# Designing a nanobody against a DUF982 protein

The target is a DUF982 domain-containing protein, or one domain of it, from the Rhizobium/Agrobacterium group.

Target sequence: MTSDVTEANDAVWSSPVRVRVGYGFPETIRGPREALEYLNWRWPVREGTYYIKALKECAACLQRKLPLENVRETFVLASIEAKMLN

Starting nanobody: QVQLQESGGGLVQPGGSLRLSCAASGDISNVIYMGWYRQAPGHQRELVAVKLGDGSTYYTESVKGRFTISRDNARKMVYLQMNSLKPEDTAVYYCNADIERLVGGRGEAFDYWGQGTQVTVSS

Structure prediction before any mutation:
């Protein structure tokens, strides 16, 4: 049984995104896999135009359907929308 | 304490240009980002353009190539140059700043908004 795990899981952006989750220290998000984990489990508000877009695009990027850097831009905008960008 | 005051709005014909200005007072040395949002009647407020503390800029898709955000740190000003204006750009435009300040030795983010300036694109 071959595992067809997407190699996009290991993809990283050329420039990571720094965010602050709640009252904790800033954390570095390096690519769409980490971004999707944050969007699903650590995001402060599960709504908003860029939050929804980032969820869809990160998932699509992990399936190799979207360019890495376009997804990064959407994640930055989602982070600004949620007041998480550091 | 930071205060933001927008100016430069007005009535303009389609295809025209406007330059919005945002004057900041107070301590803006630790800016996370400054930028512009807009809100049309019956719609949610939406992000237009932001400039991060590192100088990078981000725009909503509908304004890319037409709007340019800039910042003059010495004068504590943020600008939005709006070219090729369309009726869909009609809205109240708000200046926004997200600023980190030390409170009891901890960095906390504070979110500031101006009162808005009207931009109307119509014949």
């Amino acid at each position: 049984m071959t595992s067809d795990v997407t190699e996009a899981n290991d993809a990283v952006w050329s420039s990571p995104v720094r965010v602050r989750v709640g009252y904790g220290f800033p954390e570095t998000i390096r690519g769409p896999r980490e971004a999707l984990e944050y969007l699903n489990w650590r995001w402060p508000v599960r709504e908003g135009t860029y939050y929804i877009k980032a969820l869809k695009e990160c998932a699509a990027c992990l399936q190799r359907k979207l360019p890495l850097e376009n997804v990064r831009e959407t994640f930055v905008l989602a982070s600004i929308e949620a007041k998480m960008l550091n | 304490q930071v205060q933001l005051q927008e100016s430069g709005g007005g009535l303009v014909q389609p295809g025209g240009s406007l330059r919005l200005s945002c004057a900041a007072s107070g301590d803006i040395s630790n800016v996370i980002y400054m930028g512009w949002y807009r809100q049309a009647p019956g719609h949610q407020r939406e992000l237009v353009a932001v400039k991060l503390g590192d100088g990078s800029t981000y725009y909503t898709e509908s304004v890319k190539g037409r709007f340019t955000i800039s910042r003059d740190n010495a004068r504590k000003m943020v600008y939005l140059q709006m070219n090729s204006l369309k009726p869909e750009d009609t809205a109240v435009y708000y200046c926004n700043a997200d600023i980190e300040r030390l409170v009891g030795g901890r960095g906390e983010a504070f979110d500031y908004w101006g009162q808005g300036t009207q931009v109307t694109v119509s014949s």

The target site spans helical residues Y50, R72, E73, V76, L77 and I80, and loop residues R20, K83, L85 and N86. Numbering is sequential along each chain, without an antibody scheme.

All structures and outcomes here are computed, not measured. Each round makes substitutions in the working design, the best nanobody so far, and is compared with it.

## Round 1: I32M + D111W

Problem: Is I32M + D111W predicted to hold the target more firmly?

Solution: No, less firmly. I32 in CDR1 rests on target N86, and D111 in CDR3 forms a salt bridge with target K83. The variant has no reliable pose. Losing the charge pair may matter, though methionine could also contribute.

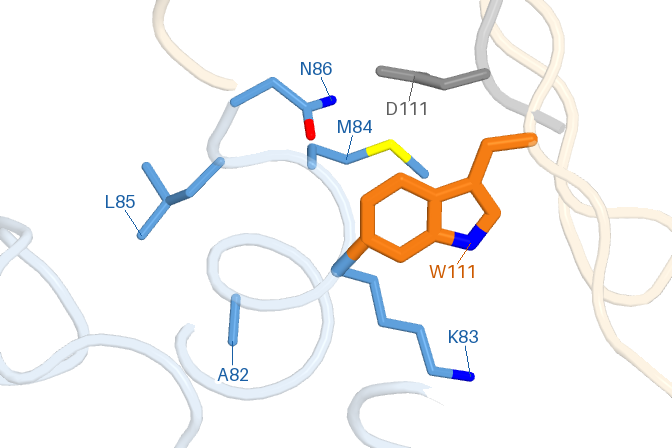
D111W near target K83, L85 and N86, with the old side chain gray, the new one orange and target residues blue. The close-ups each come from a single predicted structure, whose polar contacts are dashed; the text goes by what most predictions agree on, which may be fewer bonds.

## Round 2: L52E

Problem: What is the predicted binding verdict on L52E?

Solution: Unfavorable: weaker binding. L52 in CDR2 lies against target L85. With glutamate, the model finds no convincing pose, probably because a charge suits this nonpolar neighbor poorly.

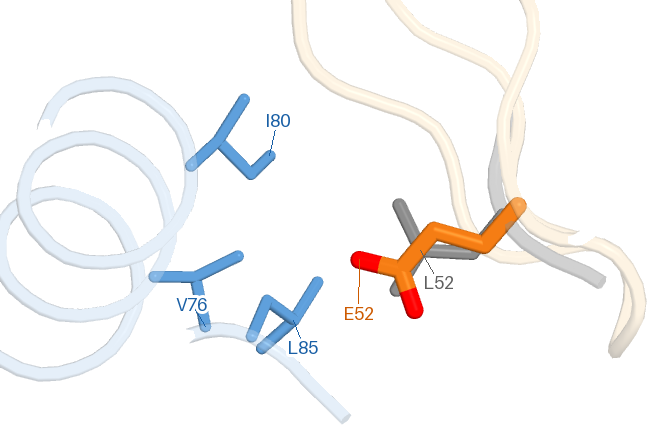
L52E laid onto the earlier pose, near target V76, I80 and L85.

## Round 3: R106Y + D111E

Problem: Is R106Y + D111E predicted to at least match the working design?

Solution: No, it falls far short. In CDR3, R106 hydrogen-bonds to the backbone of target Y23, while D111 pairs with target K83. Although glutamate keeps the negative charge, the variant's placement is uncertain. Its extra length or the loss of arginine could be responsible.

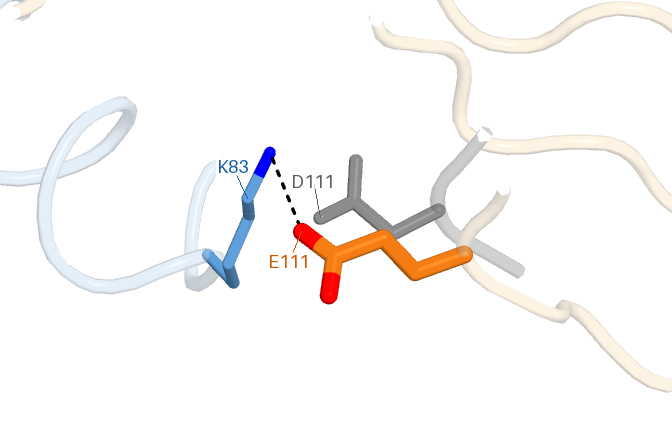
D111E beside target K83.

## Round 4: D98Y

Problem: Does D98Y improve predicted binding?

Solution: Yes. D98 in CDR3 only grazes target K83, whereas tyrosine packs against it and hydrogen-bonds to its backbone. A ring along the lysine's hydrocarbon stem seems to outweigh the lost backbone hydrogen bond from binder G107 to target R20. D98Y is carried forward.

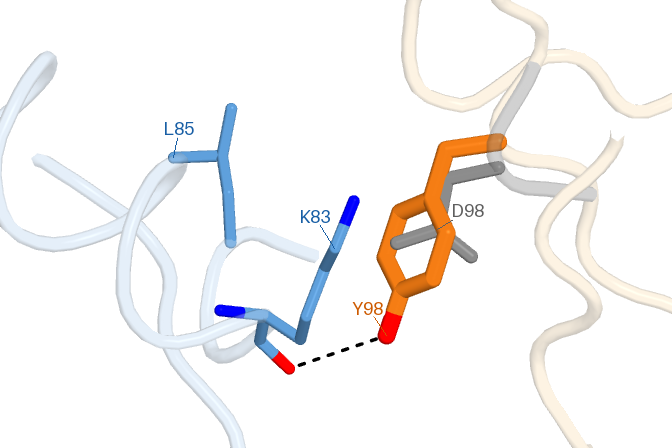
D98Y near target K83 and L85.

## Round 5: Y33W + G107R

Problem: Does Y33W + G107R give better predicted affinity?

Solution: Yes, better affinity. Y33 in CDR1 contacts target I80 and hydrogen-bonds to K83; tryptophan packs against both. CDR3 position 107, previously without steady contact, now puts a positive charge near target R20, and binder I32 loses its packing against target L85. The broader ring is the likelier benefit, but is not tested alone. Both substitutions are kept.

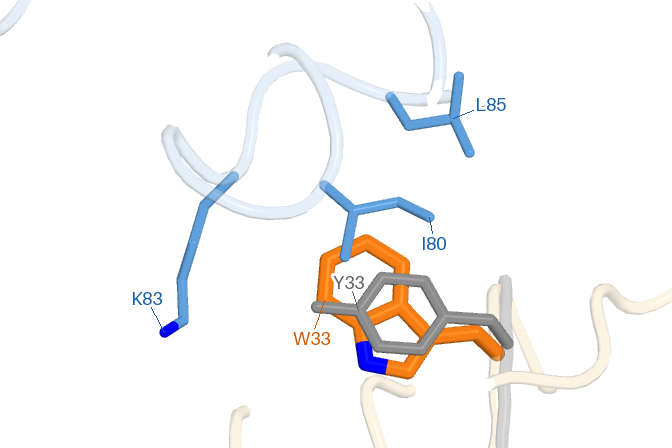
Y33W among target I80, K83 and L85.

## Round 6: G53S + E108V

Problem: True or false: G53S + E108V leaves predicted binding about equal?

Solution: True. Neither glycine nor serine at CDR2 position 53 steadily touches the target. E108 in CDR3 leans on target Y23, which valine only brushes, suggesting that contact matters little. The working design is unchanged.

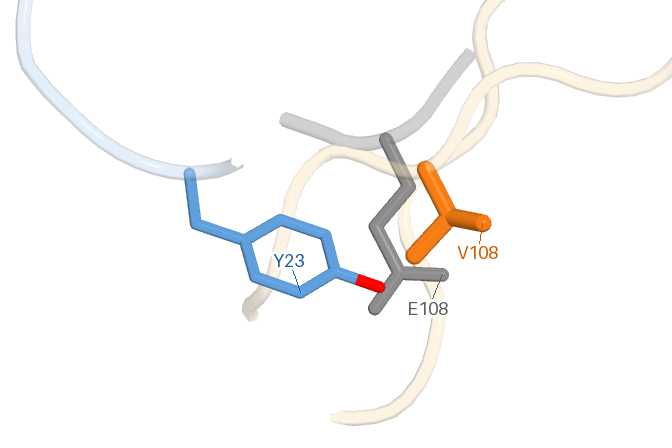
E108V beside target Y23.

## Round 7: I32L + A109Q

Problem: Is a firmer hold expected from I32L + A109Q?

Solution: Yes, firmer. Leucine, like isoleucine, only grazes target L85. Q109 in CDR3 just reaches target R20, where alanine had no steady contact. Binder Y98 loses its hydrogen bond to target K83, and binder E108 its packing on target Y23. These contacts do not explain the gain. Both substitutions are carried forward.

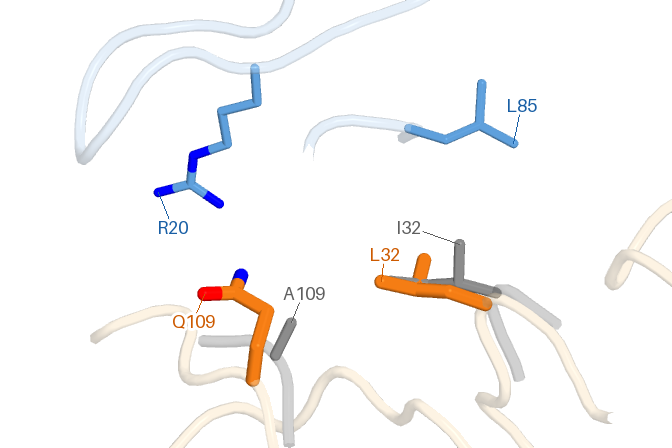
I32L and A109Q with target L85 and R20.

## Round 8: W33F

Problem: What is the computed verdict on W33F?

Solution: Unfavorable: much weaker binding. W33 now covers target I80 and L85, whereas phenylalanine covers I80 and K83. Binder L47 gains contact with target I80, and binder N96 and Y98 hydrogen-bond to target K83, without compensating. Tryptophan's greater reach appears important.

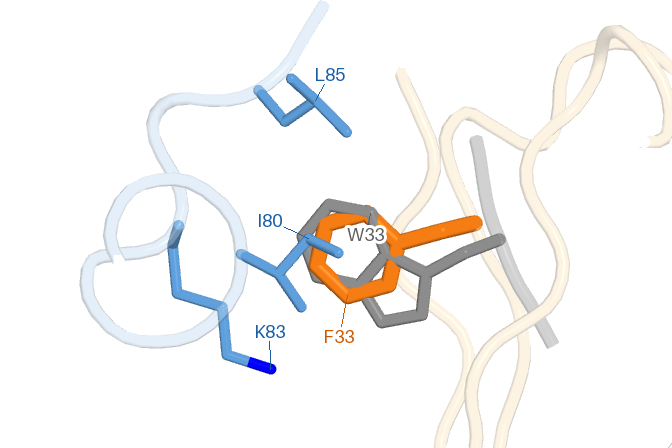
W33F among target I80, K83 and L85.

## Round 9: Y58V + E100T

Problem: Is Y58V + E100T expected to equal or beat the working design?

Solution: No, it falls far below. Y58 in CDR2 hydrogen-bonds to target R72 and lies across E73, V76 and L77; valine retains only L77. Threonine in CDR3 loses E100's salt bridge to target R20. Binder L47 also replaces V50 against target I80. Either shortened side chain could account for the drop.

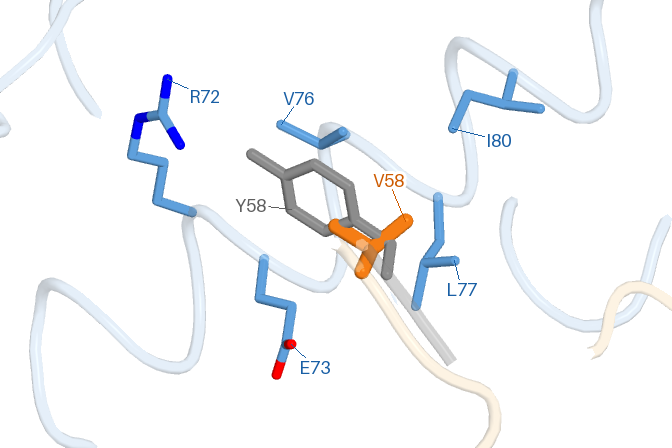
Y58V beside target R72, E73, V76, L77 and I80.

## Round 10: L52F + Y98F

Problem: Does L52F + Y98F improve modelled binding?

Solution: No, it makes it far worse. L52 meets target L85 and Y98 meets target K83, but the variant has no dependable pose. A ring may crowd position 52, or position 98 may need its hydroxyl.

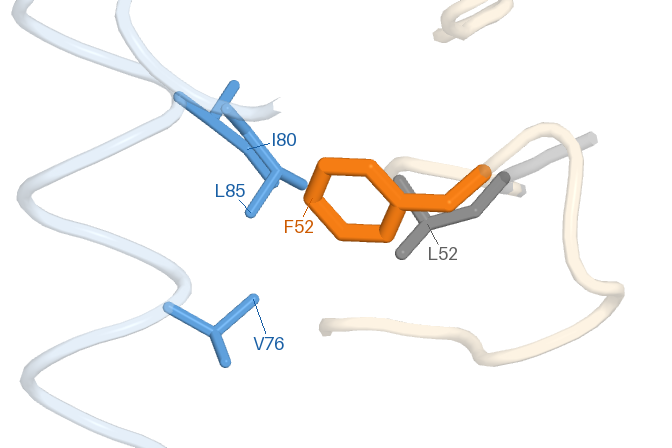
L52F laid onto the earlier pose, near target V76, I80 and L85.

## Round 11: L32G + Y59M

Problem: Does L32G + Y59M raise predicted affinity?

Solution: No, affinity is much poorer. Glycine loses L32's faint touch on target L85. Y59 in CDR2 skims target E73 and L77, and methionine only L77. Binder V50 also loses contact with target I80. Such light contacts hardly explain the drop; the replaced residues may support the loops' shape.

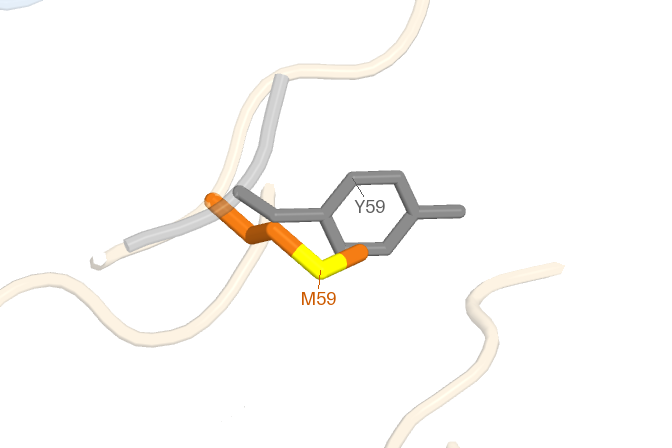
Y59M, with no target residue close enough to draw.

## Round 12: L52Y + Y98D

Problem: True or false: L52Y + Y98D is predicted to bind about as well as the working design?

Solution: False; it binds worse in the model. The pose changes: position 52 leaves target L85 for L66, and position 98 trades packing on target K83 for a salt bridge to K65. Added bulk at 52 or the missing ring at 98 may disfavor the original fit.

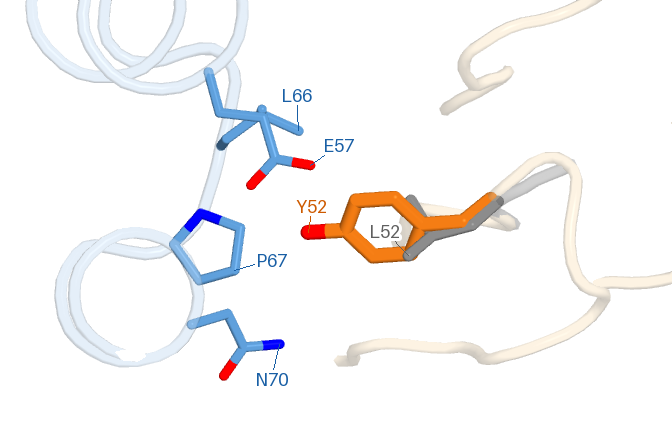
L52Y with the old binder laid onto the new pose, near target E57, L66, P67 and N70.

## Round 13: W33I + D111E

Problem: Does the model hold the target more firmly with W33I + D111E?

Solution: No, far less firmly. W33 spans target I80 and L85, and D111 pairs with target K83; the variant has no trustworthy pose. Isoleucine probably covers too little surface, though glutamate may share the blame.

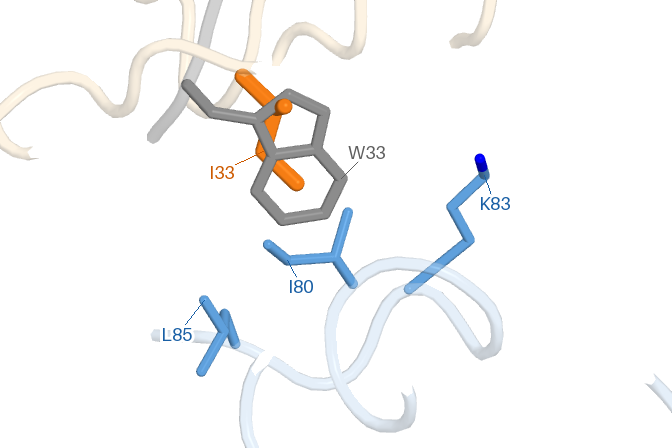
W33I among target I80, K83 and L85.

## Round 14: L52V + R107T

Problem: What is the modelled verdict on L52V + R107T?

Solution: Favorable: stronger binding. Valine preserves leucine's contact with target L85. R107 presses on target R20 and sits near R18, both also positive, whereas neutral threonine only brushes R20. Relief of repulsion is plausible, but valine may help too. Both substitutions are kept.

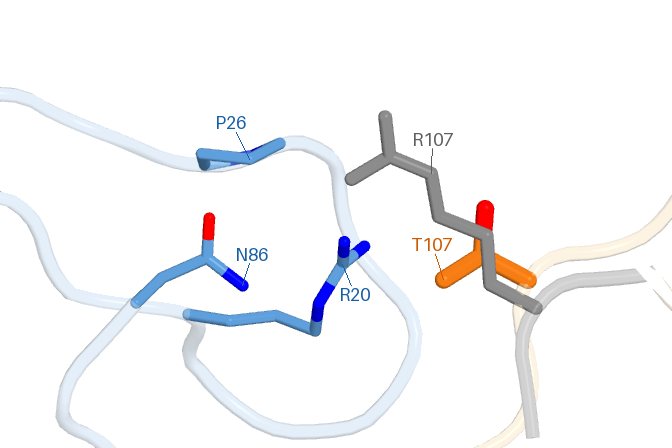
R107T near target R20, P26 and N86.

## Round 15: Y98R + Q109L

Problem: Is Y98R + Q109L predicted to be at least as good as the working design?

Solution: No, it falls far short. Arginine, like tyrosine, packs against target K83, but brings a like charge that may repel it. Q109 skims target R20; leucine skims R20, G22 and Y23. Binder L47 loses target L77, and binder E100 its hydrogen bond to target N86. Either substitution could contribute.

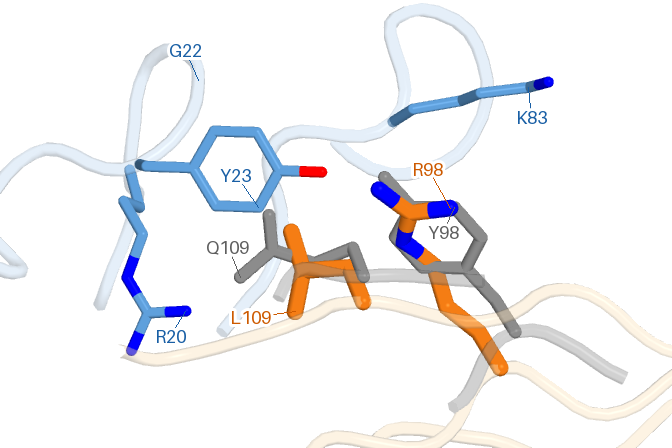
Y98R and Q109L with target K83, R20, G22 and Y23.

## Round 16: W33L + Q109L

Problem: Does W33L + Q109L improve computed binding?

Solution: No, it makes it much worse. W33 now covers target I80, K83 and L85, while Q109 grazes target R20. The variant cannot be placed reliably. Losing the large ring is the likelier cause, although Q109L is not tested alone.

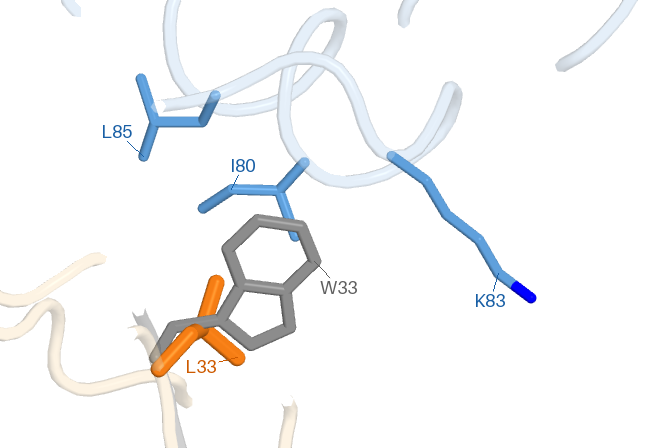
W33L laid onto the earlier pose, near target I80, K83 and L85.

## Round 17: W33M

Problem: Does W33M give better expected affinity?

Solution: No, far poorer affinity. Methionine keeps tryptophan's contacts with target I80 and K83 but misses L85. Binder L47 and Y58 gain target I80, and binder N96 bonds to target K83, while Y58 loses target L77 and binder E100 its bond to target N86. A flexible chain apparently cannot replace the broad ring.

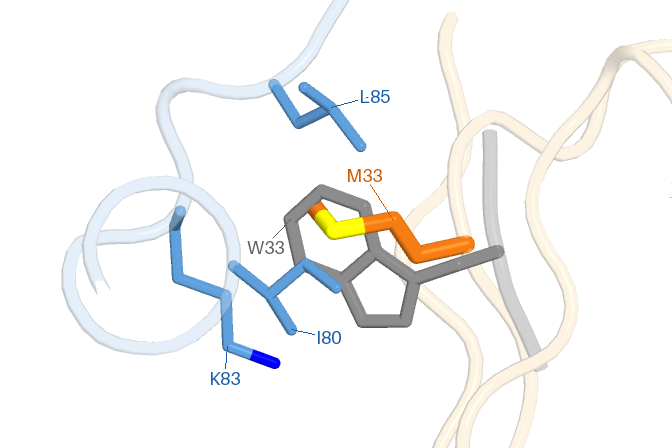
W33M among target I80, K83 and L85.

## Round 18: V50L + Q109D

Problem: True or false: V50L + Q109D leaves modelled binding about equal?

Solution: False; it is far weaker. At CDR2 position 50, both valine and leucine contact target I80. Aspartate turns Q109's light touch on target R20 into a salt bridge. The contacts do not explain the loss, though leucine might crowd the interface.

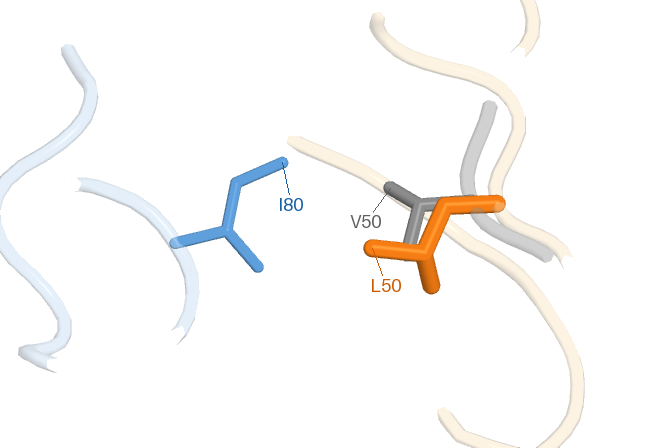
V50L beside target I80.

## Round 19: W33L + Y58F

Problem: Is W33L + Y58F predicted to grip the target more firmly?

Solution: No, far less firmly. Leucine removes the ring covering target I80, K83 and L85, and phenylalanine lacks the hydroxyl that Y58 offers target R72. No convincing pose emerges, and the hydroxyl's own contribution remains unknown.

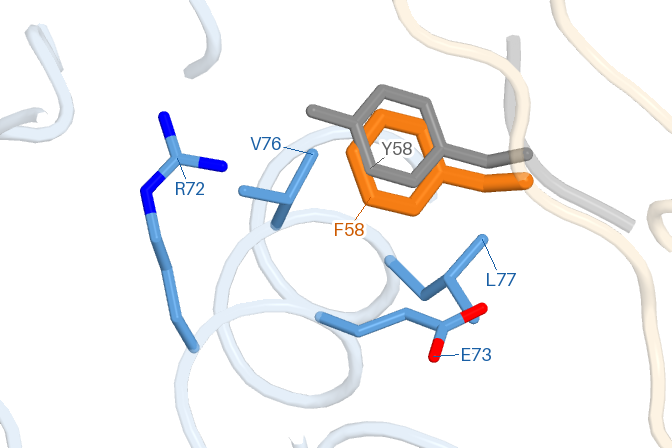
Y58F beside target R72, E73, V76 and L77.

## The final design

The best design comes from round 14 and carries I32L + Y33W + L52V + D98Y + G107T + A109Q. It is predicted to bind far better than the start, with a confidently modelled interface.

Final sequence: QVQLQESGGGLVQPGGSLRLSCAASGDISNVLWMGWYRQAPGHQRELVAVKVGDGSTYYTESVKGRFTISRDNARKMVYLQMNSLKPEDTAVYYCNAYIERLVGGRTEQFDYWGQGTQVTVSS

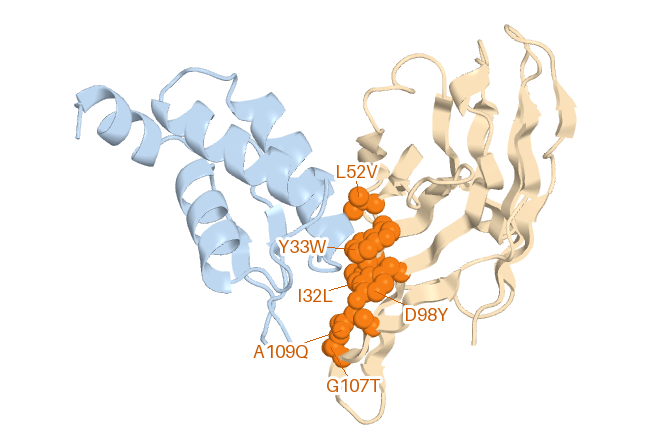
The final complex, target pale blue and binder pale orange, with side chains that differ from the start as orange spheres.

## What this target wants

The predictions favor broad coverage of target I80, K83 and L85 by binder W33, with Y98 against target K83. Single substitutions support both choices. Compact nonpolar V50 and V52 meet target I80 and L85, while Y58 and framework L47 cover the target helix around L77.

Polar contacts surround this patch: binder Y58 to target R72, T60 to Y50, K64 to E73, E100 to R20 and N86, and D111 to K83. The predictions favor keeping them, although none is tested alone.

They disfavor smaller side chains at binder position 33 and a negative charge at 52. Less certainly, since the evidence comes from paired substitutions, they disfavor rings at 52, replacing D111, and positive charge at 98 or 107, near the target's lysine and arginines.